# Mutating a nanobody against a PaaX-like Cas2-like domain

The surface this nanobody covers is a stretch of largely hydrophobic β-strands, bordered by loops that carry charged and polar groups. It belongs to the target, a transcriptional repressor PaaX-like central Cas2-like domain-containing protein from the Parcubacteria group.

Target sequence: MLYRIDEIQLKKPTIWDKKWRLIMFDIPHNKKASRDALRAKLRQLDFYPLQKSVFVTPYPCEDEIDFIGSVFGVRSHILILSLPTFSEDGTWQNYFNLKKL

Starting nanobody: QVQLQESGGGLVQAGESLRLSCAASGGTLSTYVLGWFRQAPGKEREFVASILARSGNTYAMDFVKGRFTISRDNSKNTLYLQMNSLKPEDTAVYYCAAFELTRVSVSPGYFGYWGQGTQVTVSS

The predicted pose of the binder on its target:
Amino acid sequence: MLYRIDEIQLKKPTIWDKKWRLIMFDIPHNKKASRDALRAKLRQLDFYPLQKSVFVTPYPCEDEIDFIGSVFGVRSHILILSLPTFSEDGTWQNYFNLKKL
Amino acid sequence: QVQLQESGGGLVQAGESLRLSCAASGGTLSTYVLGWFRQAPGKEREFVASILARSGNTYAMDFVKGRFTISRDNSKNTLYLQMNSLKPEDTAVYYCAAFELTRVSVSPGYFGYWGQGTQVTVSS
């Protein structure tokens, strides 16, 4: 049940689908409080911070991000890029322990 | 419909520089997240770098960080990729892309507007 912003969590499948989800947002300054709340929620959900407005996760998150963006009123400022795995992604894989059996 | 055309590719020696350009027509790029991707033979298309529409904040993947710089010129409706200290592993077809911020999820092969690509070949 993921209908409350304070209780939302990602589903973390035990079998990785070999895709990265790169979360980028471009939130205007007059929505700074919402931007800061989004950033804090992404960190709470264990998204890996690549920079202030760019995060990554190996887990499916489209529904969760859509809900979070709607709650904070910034849905139209968020882009998710679905990227295949690549040869230089070892740091990301290590952070998420994806090389474990 | 926005149409994108890359240029500036070519054959260079390792350690040299190239600047790629991506000219847009049929629409302004002001509302798009812009990016560069590349595809080497036998590999999947890789994300290289992006520049946000409103803020202009840039992001580059670690494998090109410090060597490649993405930028744009609004007066020319053009995206650039400055590639310095080129290595043989940078050899690929380079693509520019434009993505709408109003979309929650985009797969590089299925959504967004894409150029036709420009070949970059780096010899050792």

All structures and binding effects here are computed, not measured. Residues are numbered sequentially along each chain, not by an antibody scheme. Each candidate is compared with the template, meaning the best design so far, and mutations are always in the binder.

## S55Q

S55, in CDR2, hydrogen-bonds to target D26 through both backbone and side chain. Does S55Q raise, lower or preserve binding?

Result: It lowers predicted binding sharply.

Q55 keeps the backbone bond and reaches the backbone of target I27, but the side-chain bond to D26 disappears, as does binder R54's packing on target P28. Glutamine is probably too long to stand in for serine's hydroxyl.

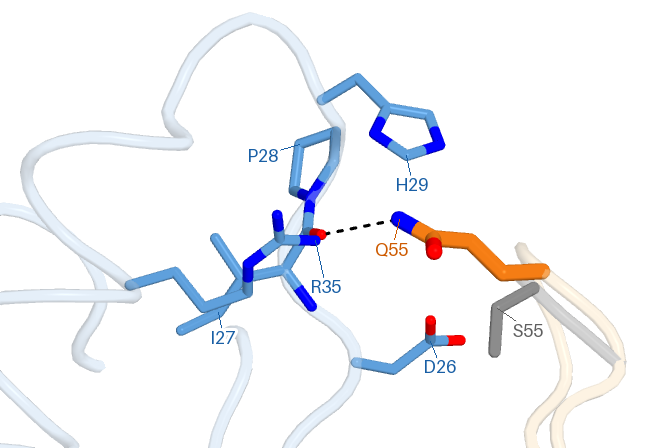
S55Q beside target D26, I27, P28, H29 and R35, with the old side chain gray, the new one orange and target residues blue. Only one of the repeated predictions is pictured each time, with dashes for its possible hydrogen bonds; a bond that most other predictions lack is treated as absent in the text.

## S55N

S55N puts a shorter amide in place of the same serine, with its bonds to target D26. Would this candidate bind less well than the template?

Result: Yes, it is predicted to bind less well.

N55 only grazes D26, and new contacts between binder R54 and that aspartate do not compensate. Neither amide reproduces serine's bonding, which suggests that the site suits a small hydroxyl.

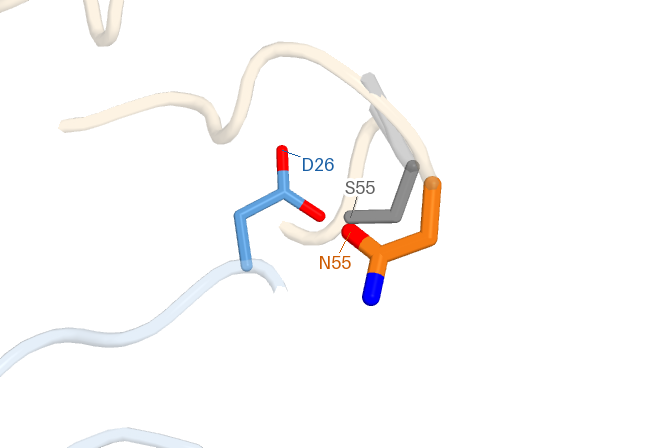
S55N beside target D26.

## T58H

T58, in CDR2, makes a backbone hydrogen bond to target Q51. If the template acquires T58H, which way does binding move?

Result: Downward, according to the prediction.

The backbone bond survives, while binder R54 and V104 gain packing on target D26 and D66, respectively. These contacts do not explain the decline.

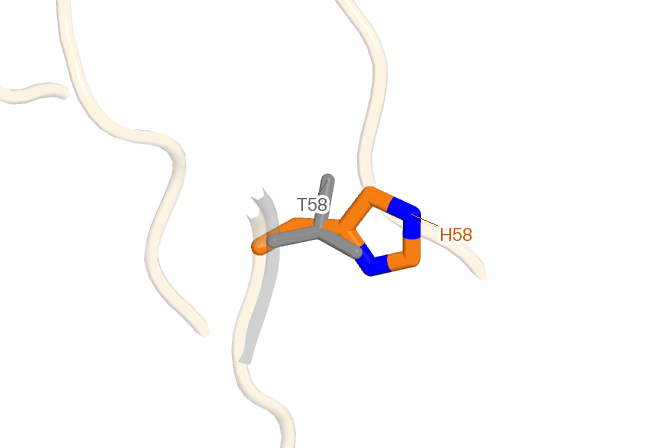
T58H, with no target residue close enough to be drawn.

## N57S

N57, also in CDR2, has no stable contact with the target. Does the N57S candidate bind less well than the template?

Result: No, it binds better in the model, and N57S enters the template.

S57 makes no lasting contact either, so the benefit may be indirect, perhaps through the shape of the loop.

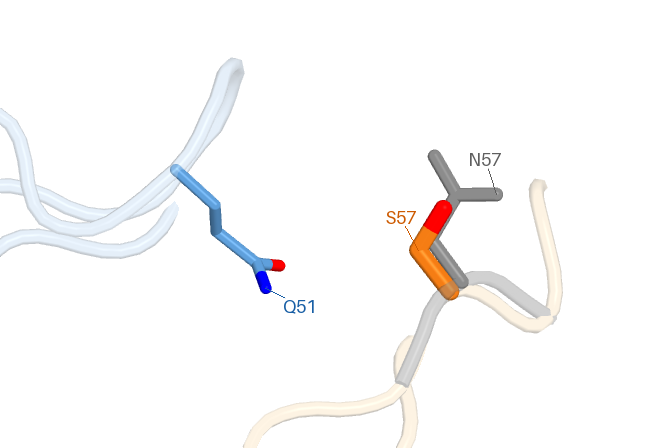
N57S near target Q51.

## S105G

In the updated template, S105 of CDR3 packs against target E62 and hydrogen-bonds to it. How does S105G affect the bound state?

Result: The modelled bound state is strongly destabilised.

G105 merely brushes target E62 and I80. Removing the hydroxyl probably costs a bond that this arrangement of CDR3 relies on, and glycine may also loosen the loop.

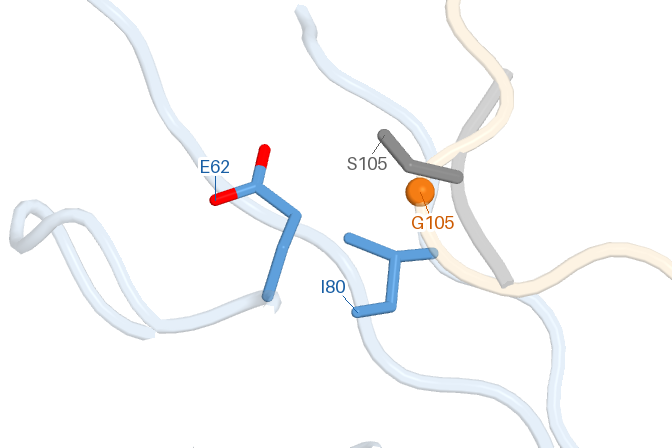
S105G beside target E62 and I80.

## L101S

L101, in CDR3, rests against target H77 in this template. Is L101S bad news for binding?

Result: Yes, the prediction is very bad news.

S101 loses that packing and has only glancing contact with target S76 and I78. Serine seems too small and polar to cover the surface that leucine does.

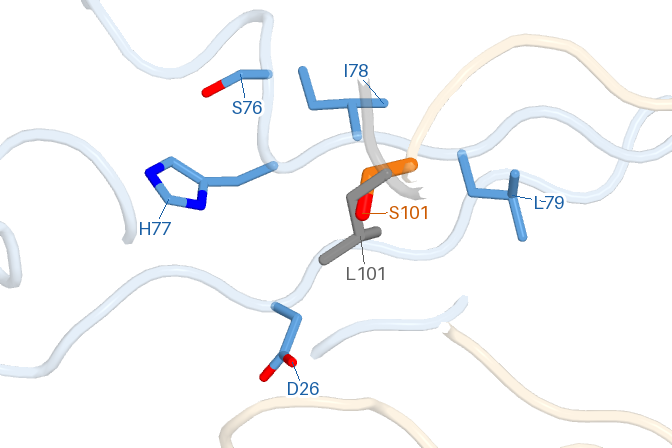
L101S among target D26, S76, H77, I78 and L79.

## S50G, Y59Q, L101G and P108A

In CDR2, S50 lightly touches target M24, and Y59 lies against L50, Q51 and V54. In CDR3, L101 packs against target H77, and P108 skims S82. Do S50G, Y59Q, L101G and P108A together raise, lower or preserve binding?

Result: They lower predicted binding greatly.

The candidate has no reliably modelled position on the target, so its contacts cannot be read. Losing two large packing side chains is a plausible cause, but no single mutation can be blamed.

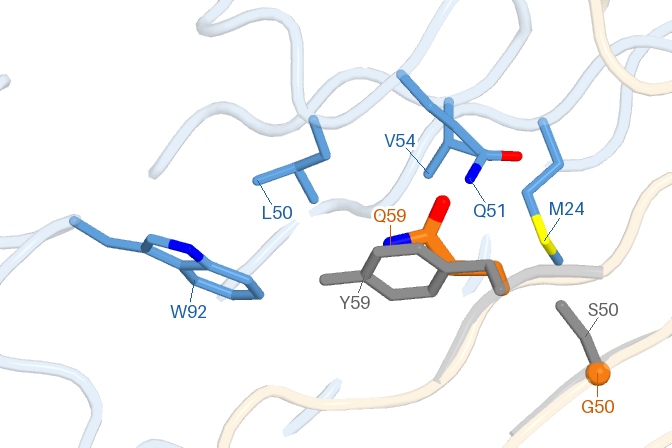
Y59Q and S50G, with the candidate laid onto the earlier design's pose, near target M24, L50, Q51, V54 and W92.

## A53P

A53, in CDR2, forms a backbone hydrogen bond with target D26. Would the A53P candidate bind less well than the template?

Result: No, it is expected to bind better, and A53P joins N57S in the template.

Proline has no backbone NH to donate, and P53 makes only faint contact with D26. Its ring may repay the lost bond by holding CDR2 in a shape that suits the target's loop.

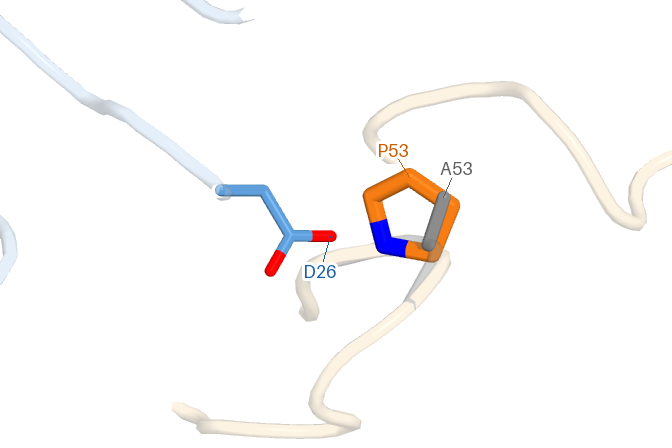
A53P beside target D26.

## S50G

S50G now comes alone, removing the CDR2 side chain that just reaches target M24. Which way does binding move?

Result: Downward, in the model.

G50 has no persistent target contact. So light a touch hardly explains the loss, and serine may also help support the binder's own structure.

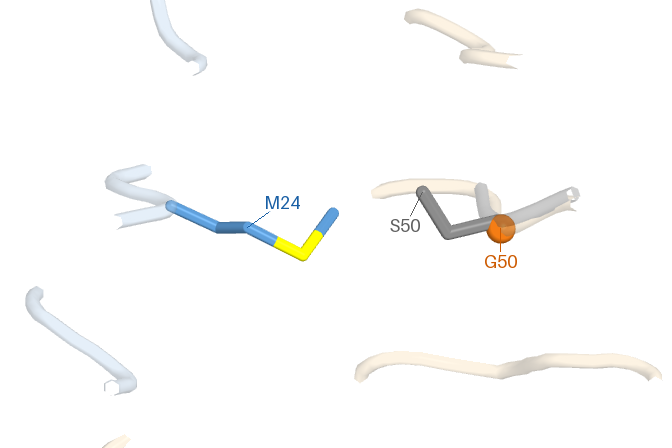
S50G near target M24.

## L101I, T102S, S105G and V106G

In the current template's CDR3, L101 packs against target H77, T102 grazes I78 and L79, and S105 grazes E62, I80 and S82. V106 forms backbone-to-backbone hydrogen bonds with target I80 and S82. With L101I, T102S, S105G and V106G, does the candidate bind less well?

Result: No, it is predicted to bind better, and all four mutations are carried forward.

I101 packs against both D26 and H77, and S102 against S76. G105 and G106 only brush R75 and E62, respectively, and the backbone pairing is gone. CDR3 appears to settle differently, though no one mutation can take the credit.

S105G alone was very costly earlier. Here the serine had already lost its bond to E62, which may be why it can be spared.

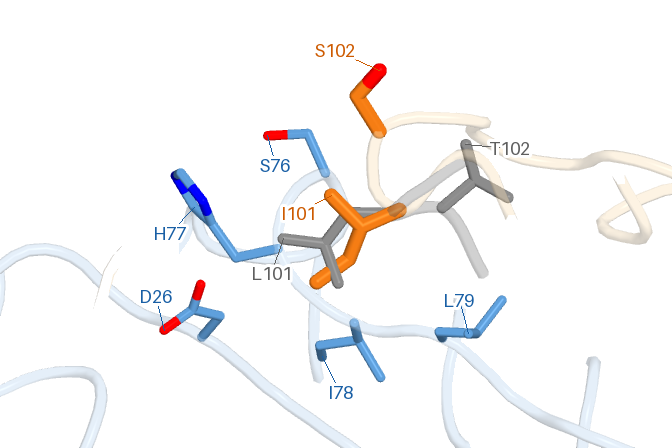
L101I and T102S among target D26, S76, H77, I78 and L79.

## F99H

F99, in CDR3, lies across the target's strand residues L79 and L81. What does F99H do to the bound state?

Result: It destabilises the computed bound state severely.

H99 retains L79 but loses L81. Binder F47 picks up L81, Y59 reaches target L22, and binder E46 moves away from the like charge of target E88, yet these shifts are not enough. A smaller, more polar ring is probably a poor cover for two leucines.

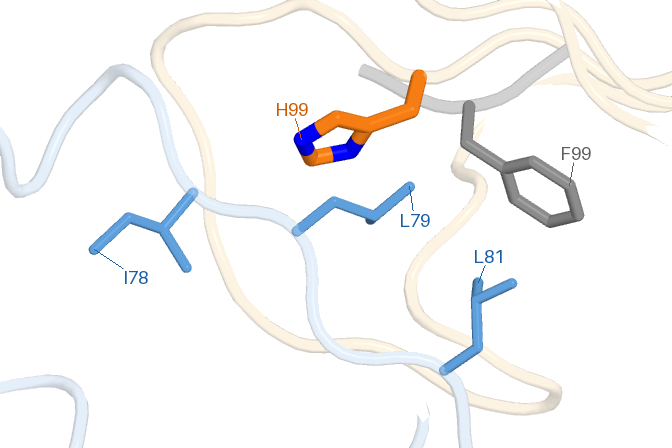
F99H beside target I78, L79 and L81.

## L52V

L52, in CDR2, packs against target D26. Is L52V bad news for binding?

Result: No, it is neither good nor bad, as predicted binding stays about level. The template keeps leucine.

V52 still packs against D26, and binder E46 gains contact with target F86. The shorter hydrophobic side chain apparently does the same job.

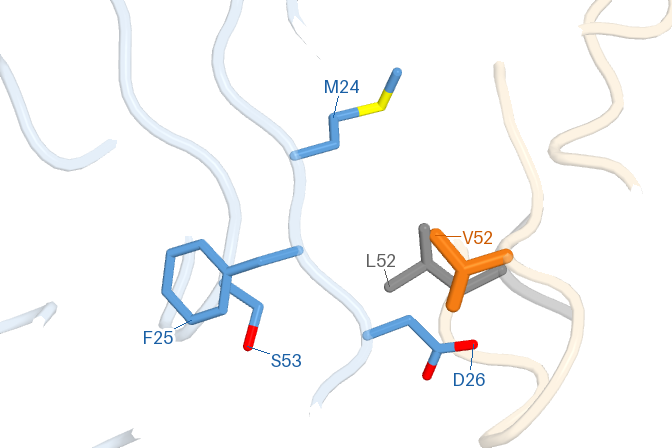
L52V near target M24, F25, D26 and S53.

## G106R

G106, in CDR3, makes only marginal contact with target E62. Does G106R raise, lower or preserve binding?

Result: It lowers predicted binding.

R106 forms no salt bridge with E62, nor any other stable target contact. The cause is uncertain, but a long positive side chain may sit poorly near target R75.

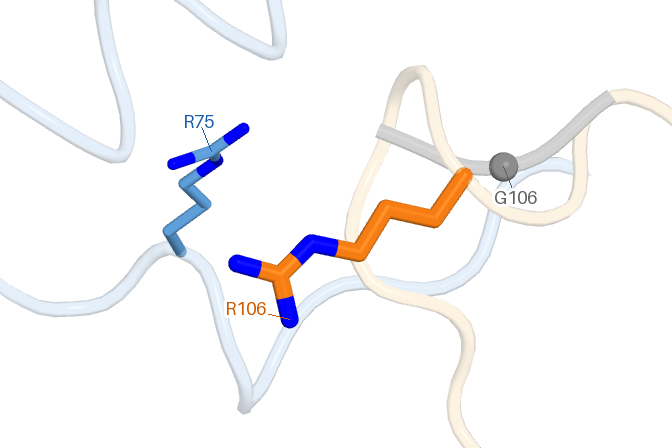
G106R near target R75.

## L52S, R54G, S102Y and Y110F

In CDR2, L52 packs against target D26. R54 makes a salt bridge and a backbone hydrogen bond to D26, bonds to the backbone of I27 and rests on P28. In CDR3, S102 packs against target S76, while Y110 has no regular contact. Would combining L52S, R54G, S102Y and Y110F make the candidate bind less well?

Result: Yes, far less well by prediction.

The nanobody adopts a different pose, with S52 and G54 detached from the target. Y102 packs against target E62, I80 and S82 and pairs backbones with I80, while F110 makes a backbone bond to target K19. Losing the hold on D26 probably matters, although the four effects cannot be separated.

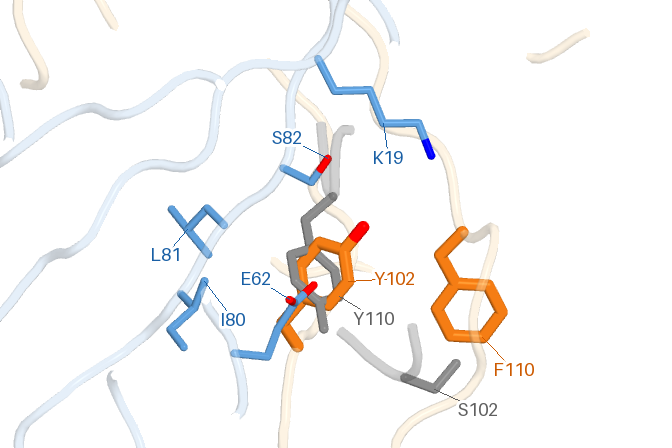
S102Y and Y110F, with the old binder laid onto the new pose, near target K19, E62, I80, L81 and S82.

## F99K

F99K replaces the ring that spans target L79 and L81 with a flexible, charged side chain. Which way does binding move?

Result: Steeply downward, in the model.

K99 touches L79 but not L81, and the pose shifts. Binder F47, Y59 and M61 gain target L81, L22 and L83, respectively, but binder E44 leaves P84 and I101 leaves H77. As with histidine, the likely problem is a polar group on a hydrophobic patch.

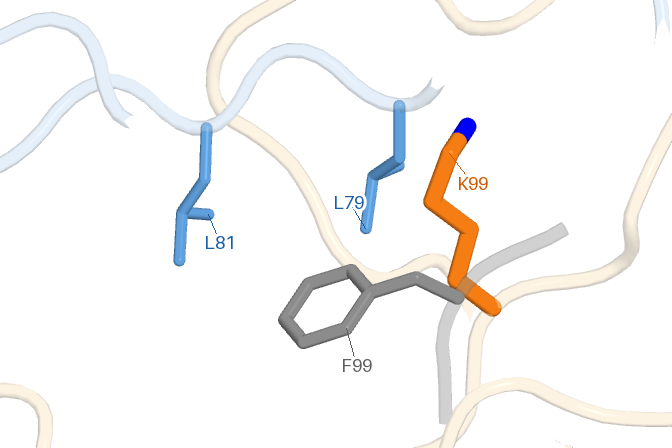
F99K beside target L79 and L81.

## Y59H

Y59, in CDR2, packs against target L50, Q51 and V54. Does the Y59H candidate bind less well than the template?

Result: Yes, it is computed to bind much less well.

H59 keeps L50 and V54 but loses Q51. The smaller ring probably fills this site less completely than tyrosine.

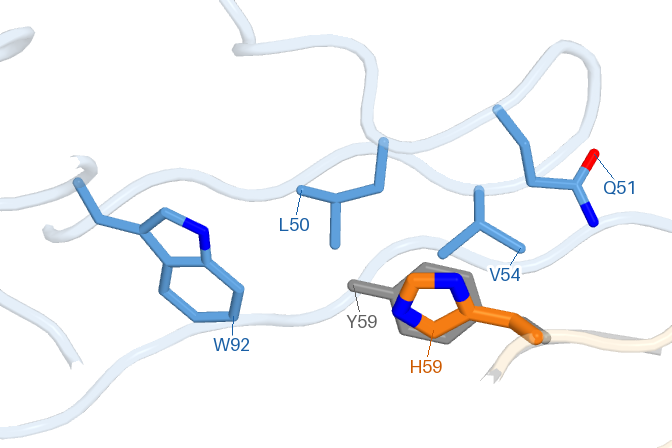
Y59H near target L50, Q51, V54 and W92.

## The final design

The best design overall carries A53P, N57S, L101I, T102S, S105G and V106G. It is predicted to bind far better than the starting nanobody, with a confidently modelled interface.

Final sequence: QVQLQESGGGLVQAGESLRLSCAASGGTLSTYVLGWFRQAPGKEREFVASILPRSGSTYAMDFVKGRFTISRDNSKNTLYLQMNSLKPEDTAVYYCAAFEISRVGGSPGYFGYWGQGTQVTVSS

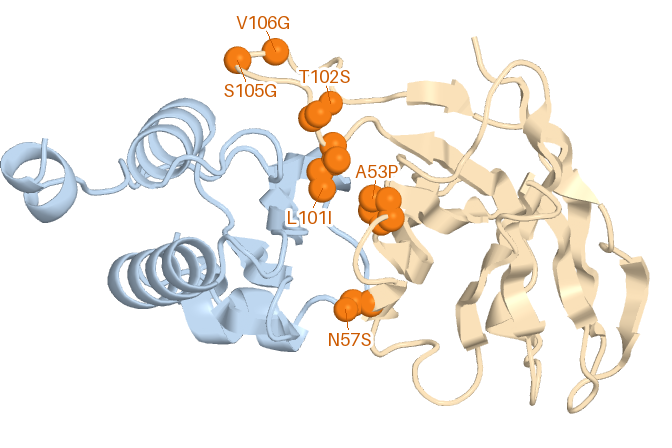
The whole final complex, with the target pale blue, the binder pale orange and side chains that differ from the start as orange spheres.

## What this target wants from a binder

On the target's strands, the predictions favor large aromatic side chains: binder F99 over L79 and L81, and Y59 over L50, Q51 and V54. Binder V33, F47, M61, F63 and F111 extend this hydrophobic cover, though none is tested by mutation.

At the target's D26 loop, they favor a small hydroxyl at binder position 55, leucine or valine at 52, and proline at 53. Binder R54 supplies a salt bridge and is changed only alongside other residues. Serine is preferred to asparagine at 57 and to glycine at 50, and threonine to histidine at 58.

In CDR3, they favor a branched hydrophobic residue at 101 against target H77. S102, G105 and G106 are supported only as a set with I101.

The predictions argue against histidine or lysine at 99, histidine at 59, amides at 55, serine at 101 and arginine at 106, and against removing the serine at 105 while it bonds to target E62.